A tryptophan sits on a helix of an archaeal polymerase beta nucleotidyltransferase domain-containing protein, at a site that also takes in nearby helices, a strand and a short loop. This protein is our target, and the binders are a ranked series of nanobody mutants.

Target: MNKEKIEQDLEFLKSDEKVLSILVFGSTVKGNTNEKSDIDICIVAPEKKPWKVLKKIYSNVNTEKKNYDVHTFEELSLRLKHRVMENHTPIWIRNKRKLEEYFYKYRKLWQDQAKARGVA

Starting nanobody: QVQLQESGGGLVQPGGSLRLSCAASGFTFSDYGMYWVRQAPEKGLEWVSTIRPDDGTTYYKDSVKGRFTVSRDNAKNTLYLQMNSLKPEDAAQYYCARASLSGGPFAYRGQGTQVTVSS

Structure prediction before any mutation:
Amino acid sequence: MNKEKIEQDLEFLKSDEKVLSILVFGSTVKGNTNEKSDIDICIVAPEKKPWKVLKKIYSNVNTEKKNYDVHTFEELSLRLKHRVMENHTPIWIRNKRKLEEYFYKYRKLWQDQAKARGVA
Amino acid sequence: QVQLQESGGGLVQPGGSLRLSCAASGFTFSDYGMYWVRQAPEKGLEWVSTIRPDDGTTYYKDSVKGRFTVSRDNAKNTLYLQMNSLKPEDAAQYYCARASLSGGPFAYRGQGTQVTVSS
Repeated sequence: MNKEKIEQDLEFLKSDEKVLSILVFGSTVKGNTNEKSDIDICIVAPEKKPWKVLKKIYSNVNTEKKNYDVHTFEELSLRLKHRVMENHTPIWIRNKRKLEEYFYKYRKLWQDQAKARGVA
Repeated sequence: QVQLQESGGGLVQPGGSLRLSCAASGFTFSDYGMYWVRQAPEKGLEWVSTIRPDDGTTYYKDSVKGRFTVSRDNAKNTLYLQMNSLKPEDAAQYYCARASLSGGPFAYRGQGTQVTVSS
């Protein structure tokens, strides 16, 4: 994984104040990728409509040629949100405190659901 | 691999109703947001509706709010679009798409299903 290349390709997102972070997750974080595997990218933008984030990326980046599989954090299931929060490589973070505060909400929600499943 | 198959289109009169279905396979459907998009002749793809996987939050293009309802059945891996009070401007090929796929904006979508509205 070339973090500098990914950051350069997505640099235009940094000018959007609603974009909180750019993360890589999944098998790429674990180092099990080859040149033909997708790179799972997660954009965290709590106050932006997800389809607008995706549209902007696809208009500025040839995601197919780059093998980028782009996700918005807000459109992932709680299960996948938890995976991203617990195992990612940060490419860029606007504000680490705000990101951790936002993630805390979903970590708490995950813990509450895990407790309910364990009781059942 | 991701597979999506739309159905339920047809010919209706203005004011009529149709229910579209999208059968999904090749991925964990309940993990991803899903979109309805449409394309009229000589026009680009137009976003219509989104439904989130976690809490089922829905979003609609302004011109279809109150007339269209998106829903999903995660146990059946199926996405739905209930279209009421159809107008000639709603006539289009309708596609479902997964929110996060490589290959460009809504690149992985089904073959679509045609909705025709005529008097």

The tryptophan is the target's W51, counting sequentially along each chain rather than by an antibody scheme. Every structure and binding change here is a computational prediction, unconfirmed by measurement.

## D31→T

The binder's D31, in CDR1, hydrogen bonds to target S77 through both backbone and side chain, and rests against L80. Would D31→T be preferred over the starting design?

Result: No, the start is predicted to bind far better. The mutant has no reliable pose, perhaps because threonine cannot reproduce aspartate's hydrogen bond geometry.

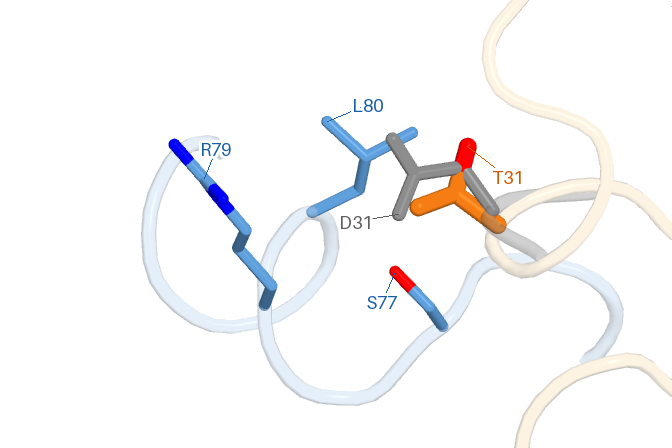
D31→T laid onto the earlier design's pose, with the old side chain gray, the new one orange, and target S77, R79 and L80 blue. Only one of the repeated predictions is pictured each time, with dashes for its possible hydrogen bonds; the discussion ignores those that don't recur across predictions.

## Y35→R

Binder Y35 lies against target W51, L54 and E75, hydrogen bonding to E75 and the W51 backbone. Claim: Y35→R makes a better binder. Agree or disagree?

Result: Disagree; predicted binding is far worse. Arginine forms a salt bridge with E75 but loses the other contacts, and binder Y32 and P53 leave target L76. A charge pair apparently cannot replace the ring's fit.

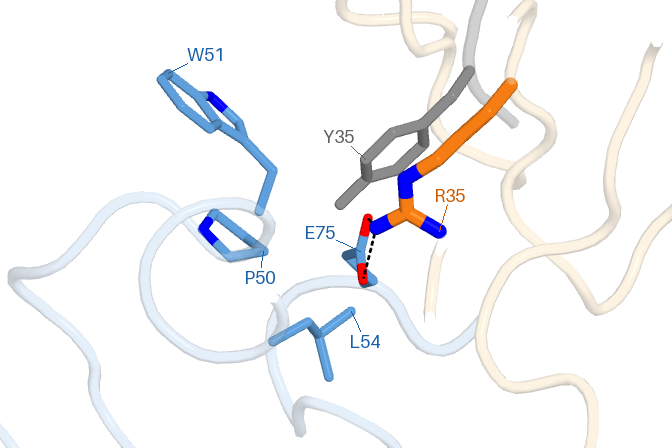
Y35→R beside target W51, L54 and E75.

## Y32→N

The ring of binder Y32 leans on target L76 and L80. Which tag fits Y32→N: better, worse or tie?

Result: Worse, by a large predicted margin. No convincing complex emerges. Asparagine is probably too short and polar to cover these leucines.

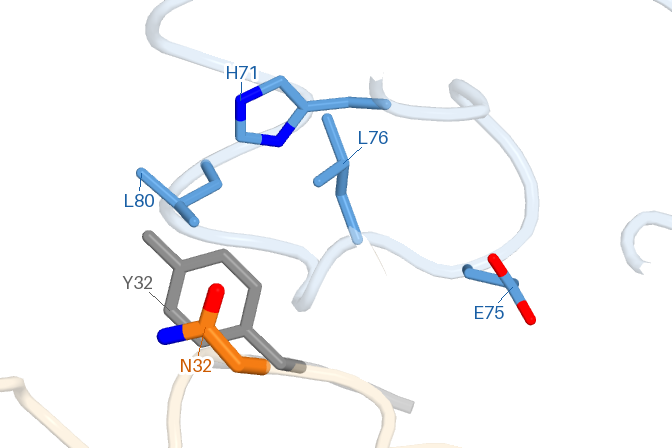
Y32→N with target H71, L76 and L80.

## S100→D

In CDR3, binder S100 touches target H71 and hydrogen bonds to it. Is S100→D likely to harm binding?

Result: Yes, it is predicted to be very harmful. The mutant cannot be placed with confidence. One possible cause is repulsion from the target's nearby D69.

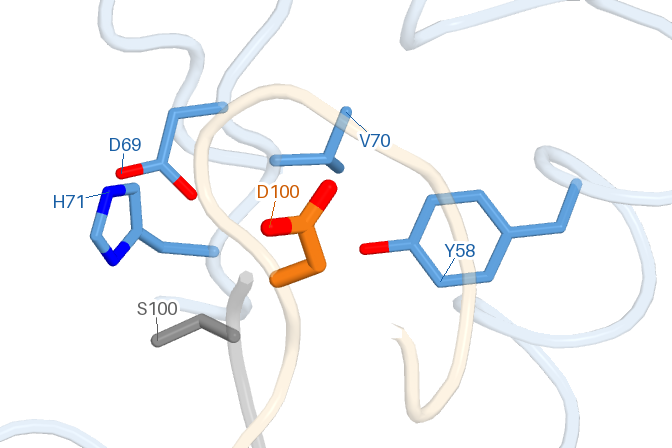
S100→D laid onto the earlier design's pose, near target D69, V70 and H71.

## T28→F

Binder T28, in CDR1, has no consistent contact with the target. If T28→F were made, would binding suffer?

Result: No, predicted binding improves, and the replacement is kept. Phenylalanine only grazes target R79, while binder L101 gains packing against target Y58. The benefit may be partly indirect.

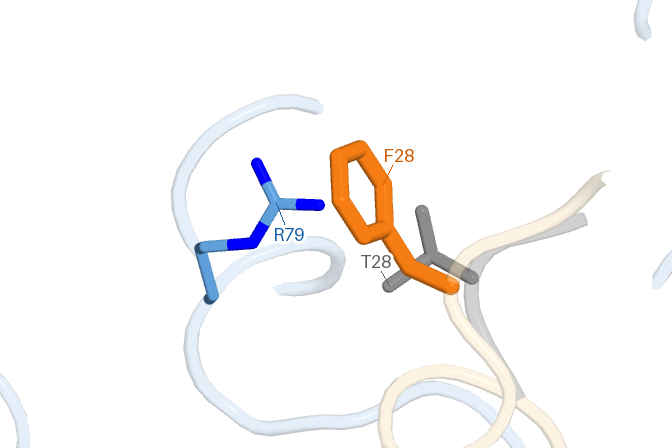
T28→F near target R79.

## S100→D alongside F28

With F28 in place, binder S100 still sits against target H71. Would S100→D now be preferred over the best design so far?

Result: No, the serine version is predicted to bind far better. Again there is no trustworthy pose, suggesting that this spot resists a larger, charged side chain in either background.

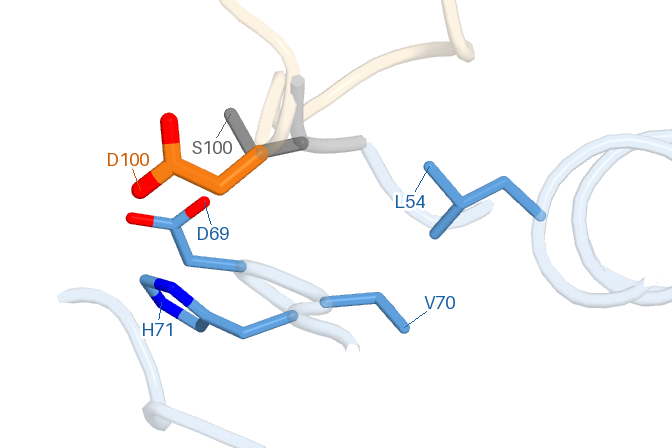
S100→D with target L54, D69, V70 and H71.

## G103→D

Binder G103, in CDR3, just brushes target T63 and E64. Claim: G103→D improves binding. Agree or disagree?

Result: Disagree; computed binding is far worse, and the binder's placement is uncertain. Aspartate may repel E64, or the loop may need glycine's backbone freedom.

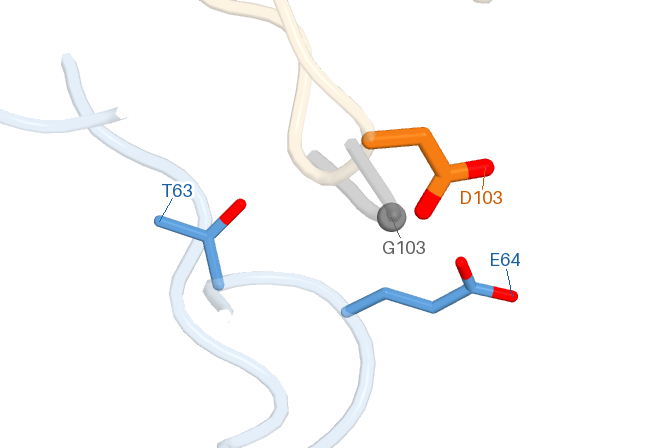
G103→D next to target T63 and E64.

## R52→F

Binder R52, in CDR2, makes only glancing contact with target E74. Is R52→F better, worse or a tie?

Result: Far worse in the prediction. Phenylalanine settles against target P50, E74 and E75. However, binder L101 loses its contacts with target I57 and V70, including a backbone hydrogen bond to V70, while gaining one to Y58. The local packing seems to come at the expense of CDR3's fit.

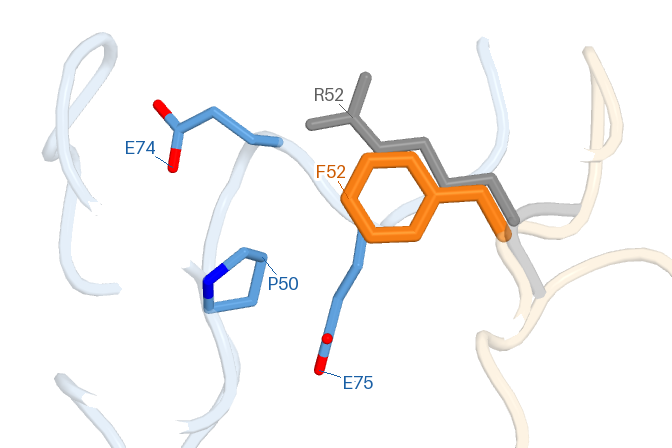
R52→F beside target P50, E74 and E75.

## A107→G

Binder A107, late in CDR3, makes no lasting contact with the target. Is A107→G likely to be harmful?

Result: No, it is predicted to help, and it joins F28 in the best design so far. Glycine has no steady contact either, although binder T50 now meets target W51. A more flexible loop may seat better, but the contacts do not establish why.

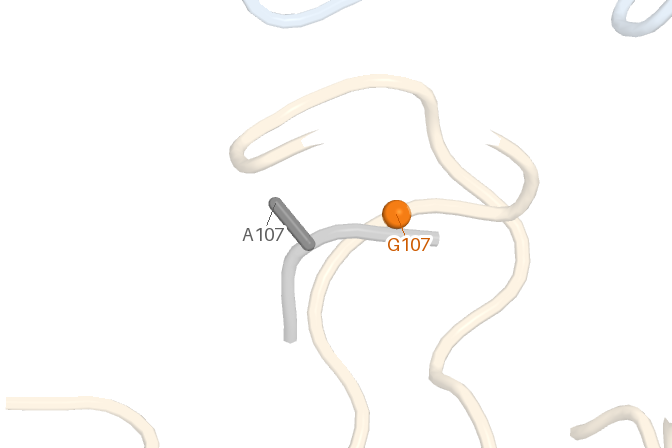
A107→G, with no target residue close enough to draw.

## S102→R

Binder S102 rests on D69 in the target's strand. Would binding suffer with S102→R?

Result: No, it is expected to hold about steady, so serine stays. Arginine keeps the D69 contact, forms salt bridges with target D38 and E64, and hydrogen bonds to N67. The binder's G103 backbone also bonds to E64. The cost of desolvating and ordering a long side chain may cancel these gains.

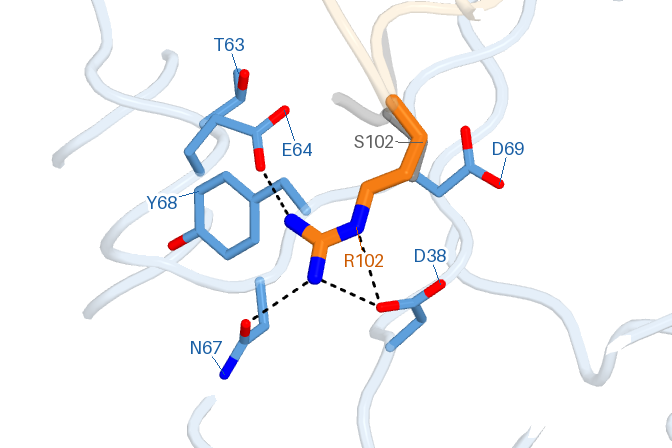
S102→R among target D38, E64, N67 and D69.

## S102→W

The same binder serine, against target D69, now gives way to a large aromatic residue. Would S102→W be preferred?

Result: No, the best design so far is predicted to bind far better. Tryptophan lies against target E64, and binder L101 comes away from target L54, I57 and Y58. A rigid ring may displace the loop where flexible arginine can adapt.

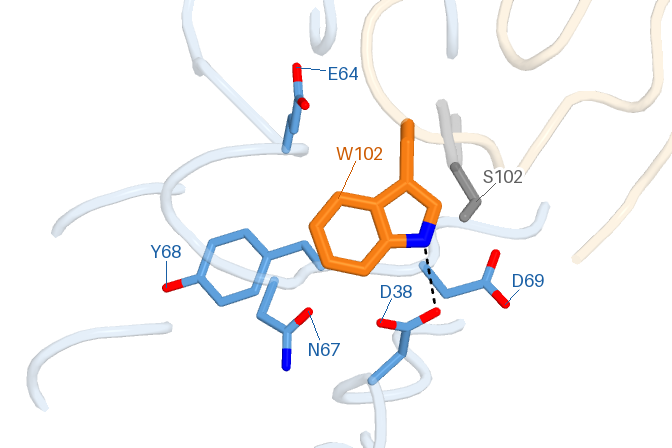
S102→W among target D38, E64, N67 and D69.

## A99→F

Binder A99 lightly touches target L54, H71 and E75. Claim: A99→F makes a better binder. Agree or disagree?

Result: Disagree; modelled binding is far worse, with no dependable pose. The space around alanine is probably too tight for a ring.

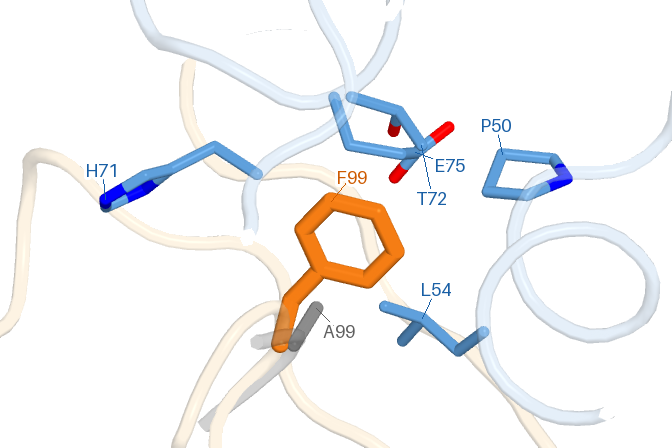
A99→F near target L54, H71 and E75.

## S100→F

Binder S100 sits against target H71. How would you tag S100→F: better, worse or tie?

Result: Worse, and the predicted drop is large. The ring reaches target L54, V70, H71 and T72, but binder L101 loses target L54, I57 and Y58. Together with the aspartate mutants, this suggests little room for anything larger than serine.

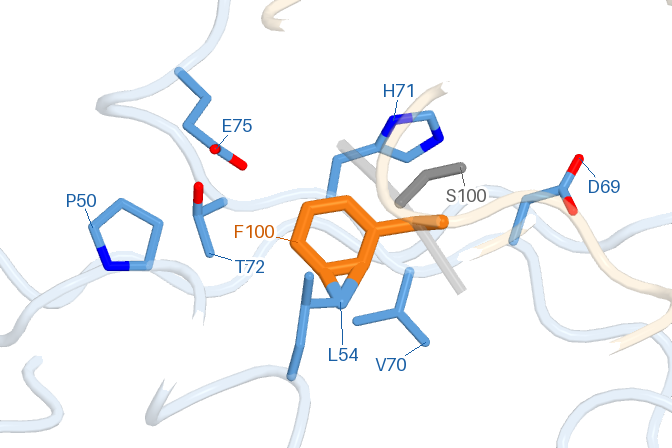
S100→F with target L54, V70, H71 and T72.

## L101→Y

Binder L101 nestles among target L54, I57, Y58, T63 and V70, and its backbone hydrogen bonds to that of V70. Is L101→Y likely to be harmful?

Result: Yes, the predicted harm is large. Tyrosine keeps the backbone bond and still touches L54 and Y58, but loses the remaining packing. This largely hydrophobic pocket seems to suit a branched side chain over a long, flat one.

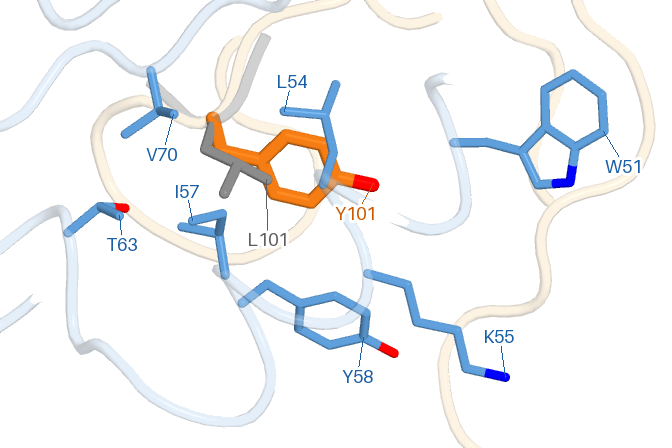
L101→Y among target L54, I57, Y58, T63 and V70.

## D31→G

In the best design so far, binder D31 has a salt bridge with target R79 as well as its S77 and L80 contacts. If D31→G were made, would binding suffer?

Result: Yes, predicted binding suffers badly, and no clear pose is found. As with threonine, losing the carboxylate is a plausible cause.

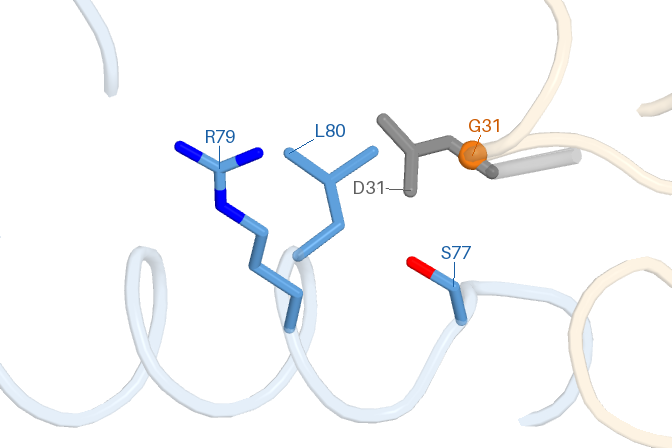
D31→G beside target S77, R79 and L80.

## R98→K

Binder R98, at the base of CDR3, forms a salt bridge with target D69. Would R98→K be preferred over the best design so far?

Result: Yes, it is predicted to bind better, and it is kept. Lysine only skims target D69 and H71, and binder T50 loses its contact with target W51. The contacts do not explain this gain.

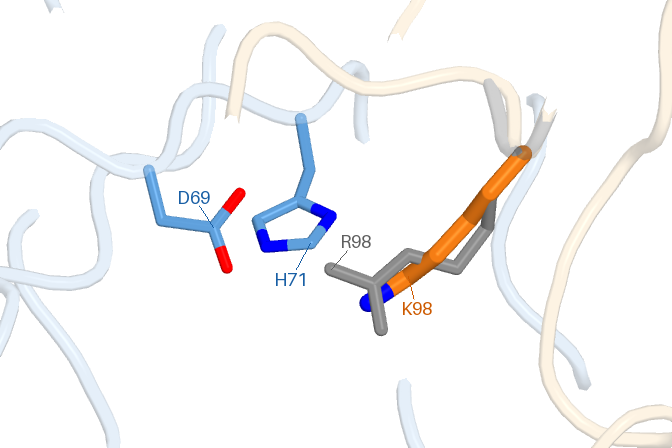
R98→K near target D69 and H71.

## What this target wants

The best design overall carries T28→F + A107→G + R98→K. It has a confidently modelled interface and is predicted to bind far better than the start.

Final nanobody: QVQLQESGGGLVQPGGSLRLSCAASGFFFSDYGMYWVRQAPEKGLEWVSTIRPDDGTTYYKDSVKGRFTVSRDNAKNTLYLQMNSLKPEDAAQYYCAKASLSGGPFGYRGQGTQVTVSS

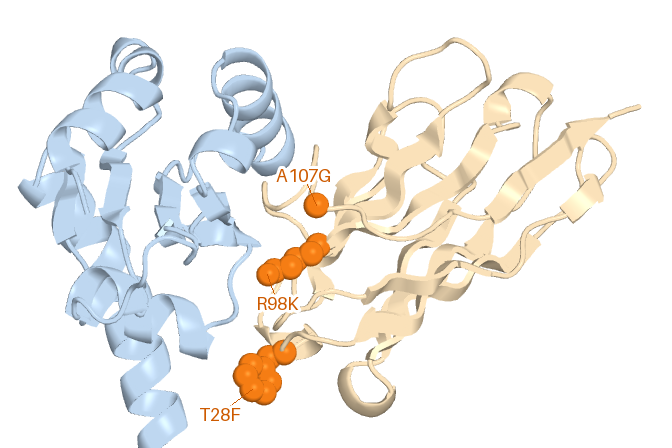
The final complex, with the target pale blue, the binder pale orange, and side chains that differ from the start as orange spheres.

The predictions favor an interface carried by CDR1 and CDR3. In the binder's CDR1, that means aspartate at 31 for target S77 and R79, tyrosine at 32 over target L76 and L80, and tyrosine at 35 against target W51, L54 and E75. In CDR3, leucine at 101 fills the pocket between the target's helix and strand, with small residues at 99, 100 and 103 around it. Binder W47 and F106 also contact the target's tryptophan, though neither is varied here.

Around this core, the predictions favor phenylalanine at binder position 28, lysine at 98 and glycine at 107, and prefer arginine to phenylalanine at 52. Position 102 accepts serine or arginine. They argue against acidic side chains at 100 or 103 and bulky rings anywhere from 99 to 102, and against any added contact that pulls L101 from its pocket.